# Nanobody mutations against a YceI-like protein

The target is a lipid/polyisoprenoid-binding YceI-like domain-containing protein from Polyangiaceae.

Target sequence: MAELNLDPAASRLTLRTRAAGMLARLAHDLELEAKHLRGHARVEGDTWTAELQIPVESLSVAGTLRGERLDPSALSASDRGEIERRVRDEVLRGTQEVKIQASGRTRTRAEVRIVLQGAETRLSAALDTREGPGGALTVSGSCRLSLRDLKIAEIKGPLGAFKIRDDVEVRFDITLRPTST

Starting nanobody, numbered sequentially: QVQLVESGGGSVQAGGSLRLSCAASGYIPSIFLMGWFRQAPGKEREGVAALTVSSGETYYADSVKGRFTVSLDNAKNTVYLQMNSLKPEDTALYYCAALERRSRVLMSPSEIDYWGQGTQVTVSA

All structures and binding effects described here are computed, not measured.

## Step 1

Is the nanobody predicted to be a weaker binder with F32I/L106G?

Result: Yes, weaker. These mutations shrink hydrophobic side chains in CDR1 and CDR3. Neither design docks convincingly, so contacts cannot explain the decline. The starting nanobody remains the reference, the best design so far.

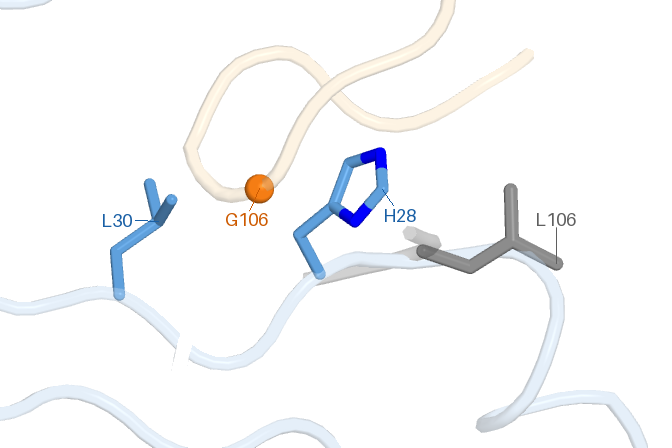
L106G near target H28 and L30, with the old side chain overlaid in gray, the new residue orange and target residues blue. Here and below, any dashes link polar atoms that lie close in one sampled model; only those that persist from model to model count as bonds in the text.

## Step 2

Does Y59R/S108G compromise predicted binding?

Result: Yes, it does. CDR2 trades an aromatic ring for a positive charge, and CDR3 loses a hydroxyl. With the pose still uncertain, the cause is unclear. The reference stays.

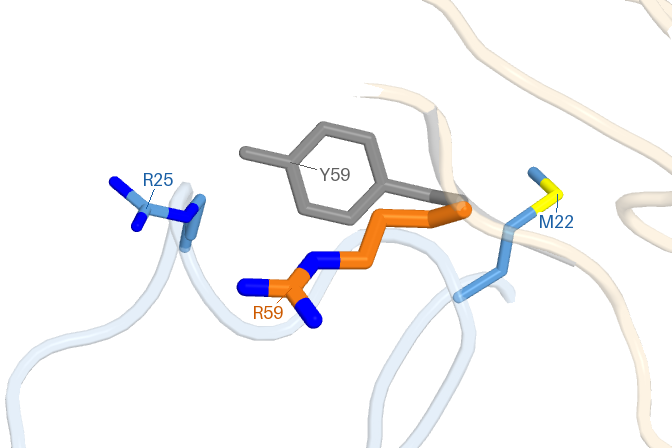
Y59R near target M22 and R25.

## Step 3

After Y59T/P109I, is the binder expected to attach better?

Result: No, less well. The CDR2 ring gives way to a small polar group, and CDR3 loses a rigid proline. Again there is no reliable pose to interpret, and neither mutation is kept.

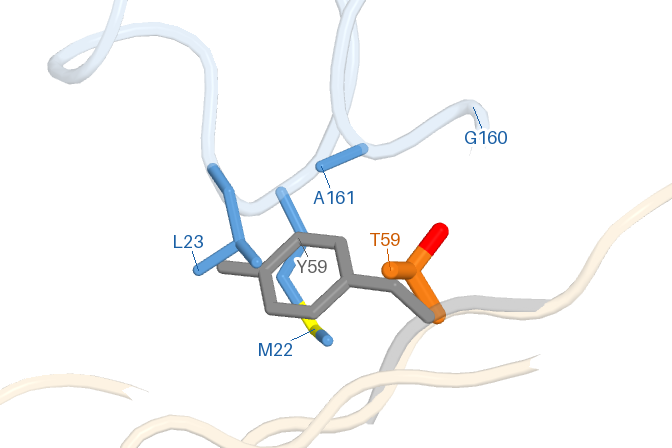
Y59T near target M22, L23, G160 and A161.

## Step 4

Does V105S/D113T improve or worsen modelled binding?

Result: It improves it, and this design becomes the reference. A credible pose emerges, with CDR3 residue S105 grazing target D79 and T113 packing against target L159. Removing a charge beside leucine and placing a hydroxyl near aspartate both make chemical sense, though their contributions cannot be separated.

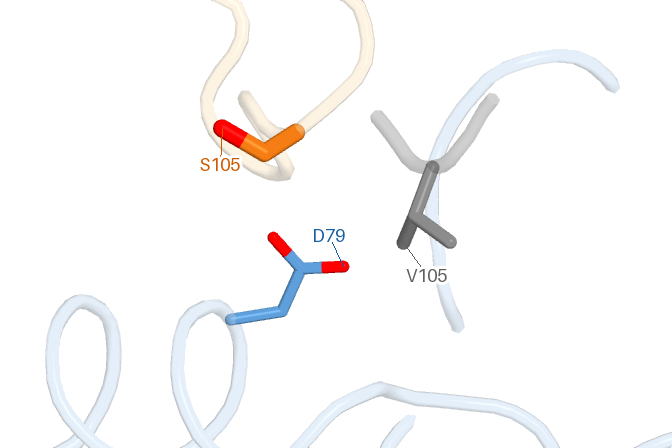
V105S near target D79.

## Step 5

Would E57W/A97W make this a weaker binder in the model?

Result: Yes, far weaker, so both are discarded. In the reference, E57 in CDR2 forms a salt bridge with target R25, and A97 in CDR3 sits against target L159. The variant has no dependable pose. Tryptophan cannot replace the charge pair and may be too bulky at 97.

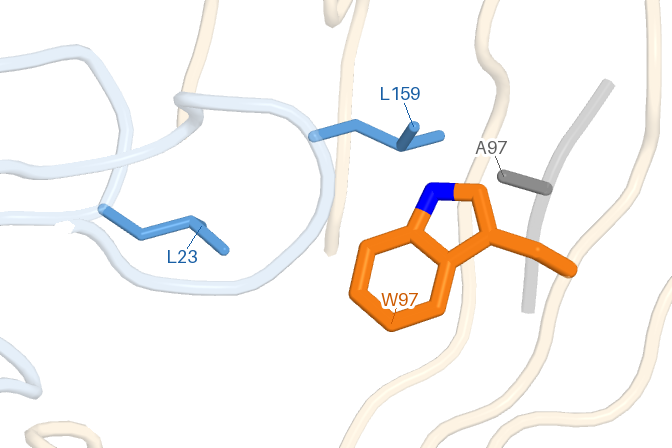
A97W near target L23 and L159.

## Step 6

Is binding predicted to suffer with L33F/S105A/M107F?

Result: Yes, severely, and the reference stands. L33 in CDR1 rests on target L23, while S105 brushes target D79 and M107 meets target I83. The mutations leave the pose uncertain. Two rigid rings may fit poorly where more flexible chains lay, and alanine lacks serine's hydroxyl.

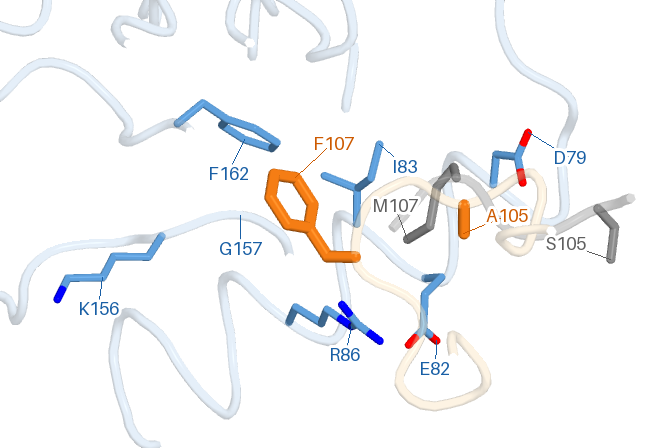
M107F/S105A overlaid on the earlier pose, near target D79, E82, I83 and F162.

## Step 7

Should Y59V/A97G be expected to help the binder attach?

Result: No, it attaches far less well and is dropped. Binder Y59 spans target L23, R25 and L26, and binder A97 touches target L159. Shrinking both probably removes needed packing, and the model no longer places the nanobody reliably.

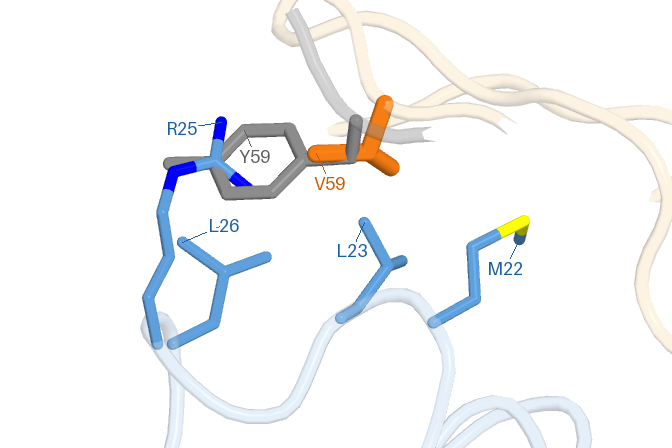
Y59V near target M22, L23, R25 and L26.

## Step 8

Is predicted binding better or worse with M107E/E111H?

Result: Better, giving a new reference. In CDR3, M107 packed only against target I83. E107 keeps that contact, adds target A27, H28 and F162, and hydrogen-bonds to both the side chain and backbone of H28. Its own backbone bonds to target R86. Glutamate seems suited to this partly polar site, since its carboxylate accepts hydrogen bonds while its stem packs.

H111 lightly touches target P158, whereas E111 had no lasting partner. Elsewhere, binder F32 gains packing on target L26, and binder S103 and S108 hydrogen-bond to target D79 and E82, respectively.

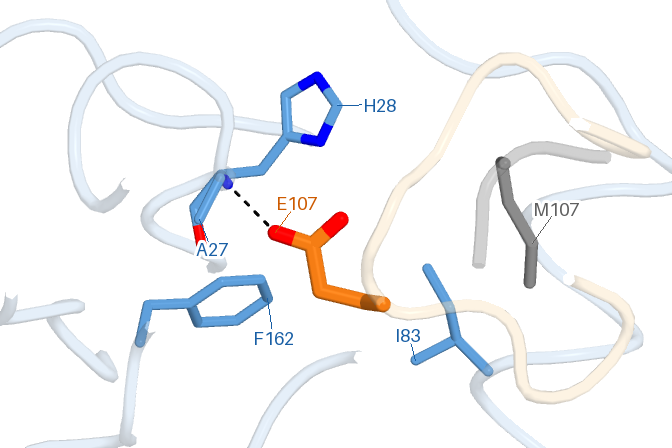
M107E near target A27, H28, I83 and F162.

## Step 9

Does T52I/S108T/P109S weaken the computed interaction?

Result: No, it strengthens it, and all three carry forward. In CDR2, I52 only grazes target L26, as threonine did. In CDR3, T108 keeps the packing on target E82 but loses serine's hydrogen bond, while S109 trades proline's E82 packing for a hydrogen bond to target E90.

The backbone of binder S105 gains a bond to target D79, while binder S103 and S110 lose theirs to target D79 and E82. This mixed exchange points to no single cause.

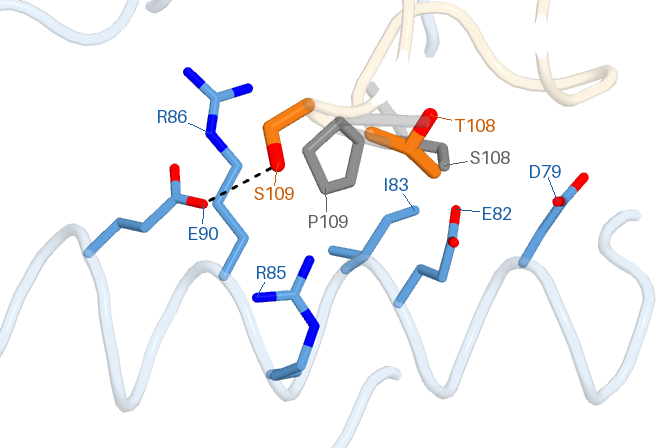
P109S/S108T near target D79, E82, R86 and E90.

## Step 10

Does L33D/I52S/R104P compromise modelled binding?

Result: Yes, badly, so the reference is unchanged. Binder L33 packs on target L23, and binder I52 and R104 skim target L26 and D79. No trustworthy pose remains. Polar replacements may suit the two leucines poorly, and proline could distort CDR3.

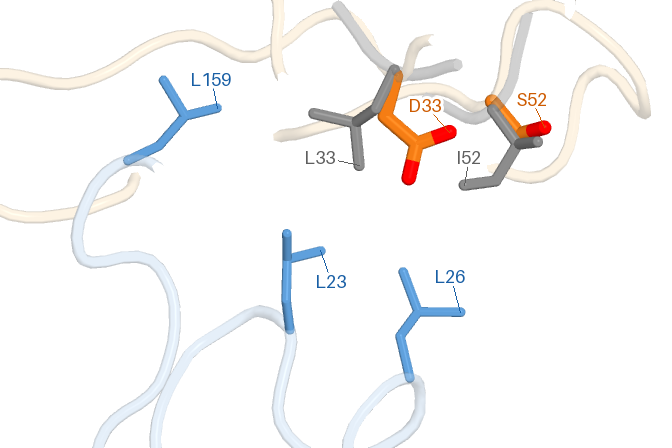
L33D/I52S overlaid on the earlier pose, near target L23, L26 and L159.

## Step 11

With I52M/A98D/L106I, is attachment predicted to be better?

Result: No, much worse, and the set is rejected. Binder I52 and A98 make slight contact with target L26 and L159, while binder L106 nestles among target L26, P158 and F162. The variant docks unconvincingly. A charge near L159 or altered branching at 106 could be responsible.

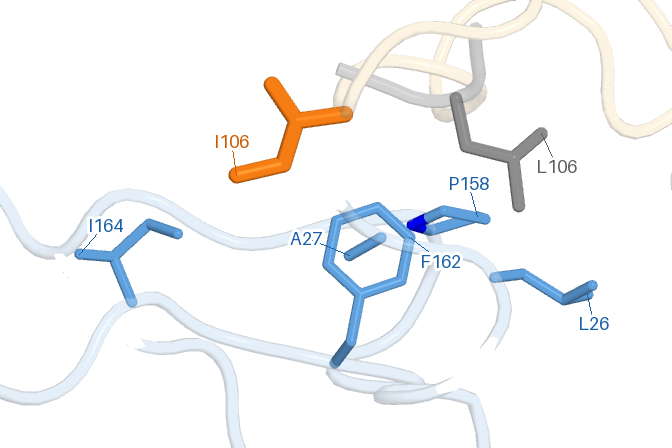
L106I near target L26, P158 and F162.

## Step 12

Which way does S55T/S110G move predicted binding?

Result: It improves it, and the variant becomes the reference. Neither position 55 in CDR2 nor 110 in CDR3 touches the target consistently, before or after, so contacts do not explain the gain.

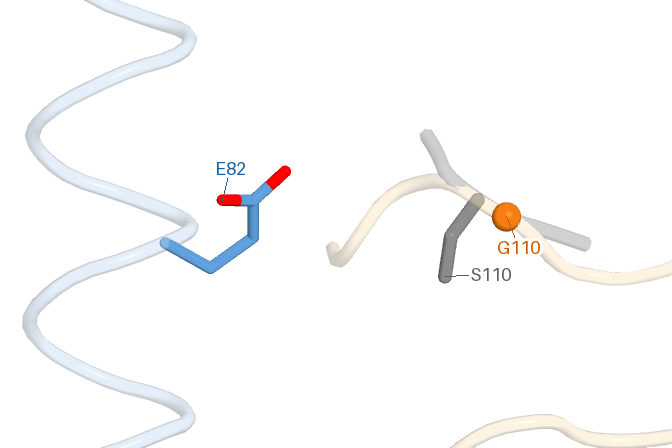
S110G near target E82.

## Step 13

Is the L99G/L106I variant expected to be a weaker binder?

Result: Yes, much weaker, and it is set aside. Both CDR3 leucines pack on target P158, with L106 also reaching target L26 and F162. The pose becomes unreliable. Glycine removes a hydrophobic side chain, and isoleucine may fit differently from leucine, although L106I is never tested alone.

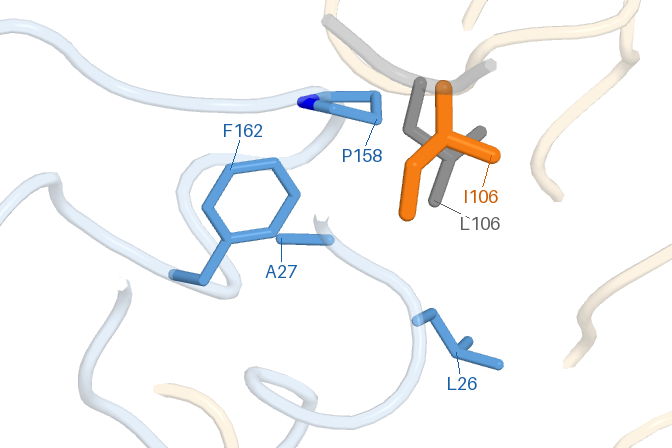
L106I near target L26, A27, P158 and F162.

## Step 14

Does F32T/T108R harm binding in the model?

Result: Yes, greatly, so the reference holds. T32 loses phenylalanine's packing on target L26. T108 lay against target D79 and E82; R108 keeps the E82 contact, forms a salt bridge with D79 and hydrogen-bonds to target S78. However, binder S105 loses both its hydrogen bonds to D79. The new charge pair apparently cannot offset these losses.

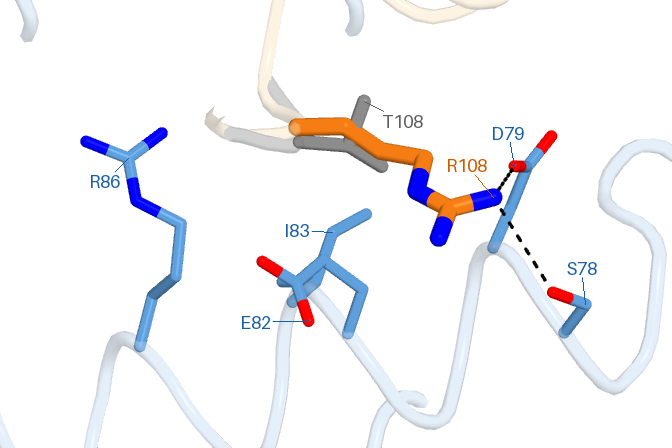
T108R near target S78, D79 and E82.

## Step 15

After Y59Q/L106Y, is the binder modelled to attach more firmly?

Result: No, far less firmly, and neither is kept. The variant has no convincing pose. Glutamine lacks the broad ring that lay across target L23, R25 and L26, and tyrosine may crowd leucine's site among target L26, P158 and F162.

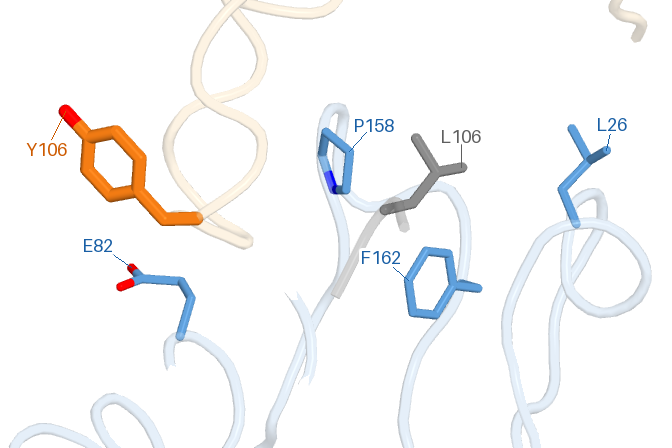
L106Y overlaid on the earlier pose, near target L26, P158 and F162.

## Step 16

Does S30G/E107L/H111F improve or worsen predicted binding?

Result: It worsens it greatly, and the reference stays. Position 30 in CDR1 has no stable contact either way, and F111 packs on target P158 as histidine did. L107 retains target I83, F162 and the backbone bond to R86, and reaches target L30, but loses A27 and both hydrogen bonds to H28.

Binder S105 also lets go of target D79, while binder L99 gains target L159. The lost polar contacts plausibly outweigh the added packing.

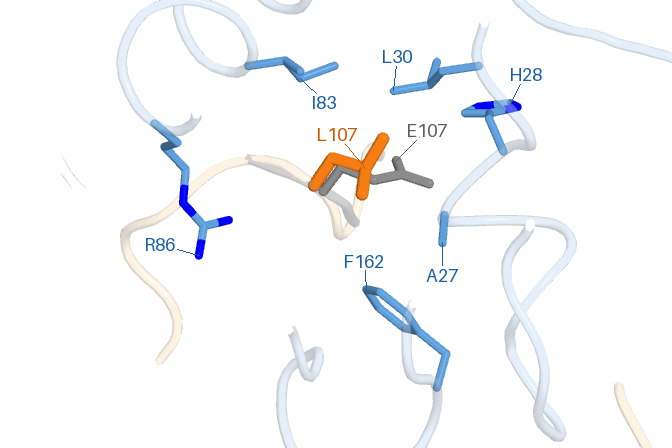
E107L near target H28, L30, I83 and F162.

## Step 17

Would L99M/E107I give a weaker binder, as computed?

Result: Yes, far weaker, so it is not adopted. M99 adds target L159 to leucine's P158 contact, and binder A50 gains target M22. Yet I107, like L107, reaches target L30 while losing the H28 bonds. Binder F32 leaves target L26, and binder S105 and T108 each lose an interaction with target D79. Both variants suggest that hydrophobic packing cannot replace glutamate's hydrogen bonds.

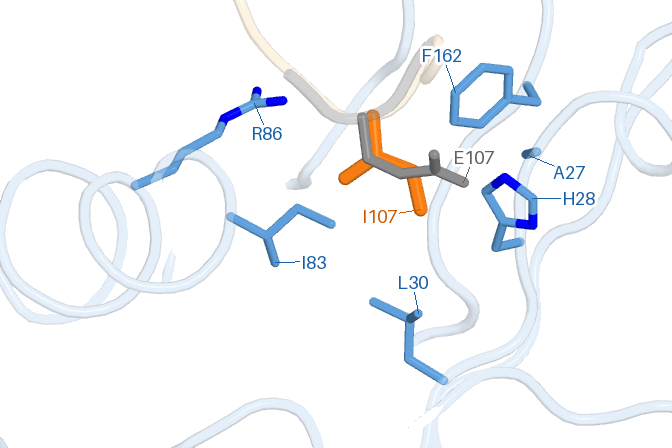
E107I near target H28, L30, I83 and F162.

## Step 18

Is predicted binding compromised by R104K/L106G?

Result: Yes, severely, and both are discarded. K104 loses arginine's slight contact with target D79, and G106 loses the packing on target L26, P158 and F162. Binder L99 gains target L159, but binder F32 leaves target L26 and binder S105 loses its D79 hydrogen bonds. Removing the leucine may loosen the surrounding interface.

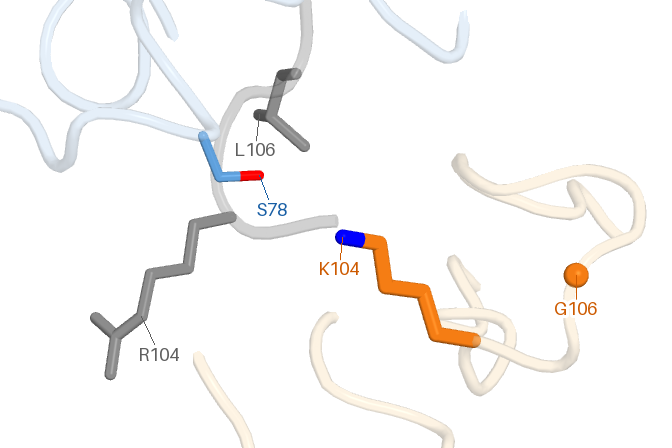
L106G/R104K near target S78.

## The final design

The step 12 design is the best overall, carrying T52I/S55T/V105S/M107E/S108T/P109S/S110G/E111H/D113T. It is predicted to bind far better than the start, with moderate confidence in its interface.

Final sequence: QVQLVESGGGSVQAGGSLRLSCAASGYIPSIFLMGWFRQAPGKEREGVAALIVSTGETYYADSVKGRFTVSLDNAKNTVYLQMNSLKPEDTALYYCAALERRSRSLETSGHITYWGQGTQVTVSA

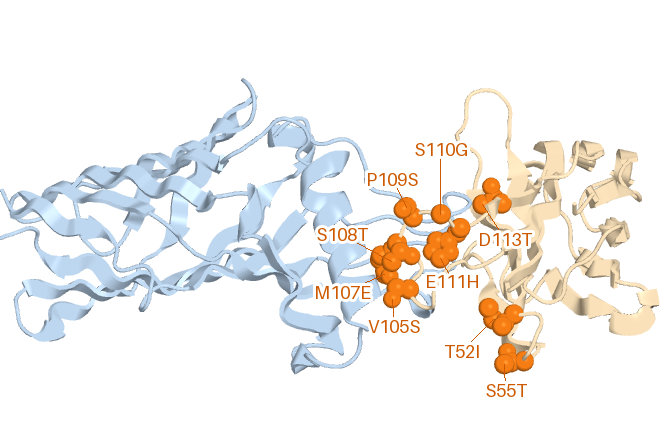
The final complex, with the target pale blue, the binder pale orange and mutated side chains as orange spheres.

## What this target wants

Because every step combines mutations, preferences at single positions are inferences.

The predictions favor hydrophobic cover for two patches. Binder F32, L33, I52 and aromatic Y59 cover target L23 and L26. Binder A97, L99, L106, H111 and T113, with framework F37 and W115, cover the target loop spanning P158 to F162.

They also favor well-placed polar groups: binder E107 bonding to target H28, and binder E57 pairing with target R25. Small hydroxyl side chains suit the acidic helix, where the final model has binder S103 and S105 bonding to target D79, S109 bonding to target E82, and T108 packing on both.

The predictions argue against hydrophobic replacements for binder E107, resizing or rebranching L106, shrinking F32 or Y59, and adding bulk or charge at 97 and 98. Extra contacts appear to be a poor trade when they cost the hydrogen bonds to target H28 or D79.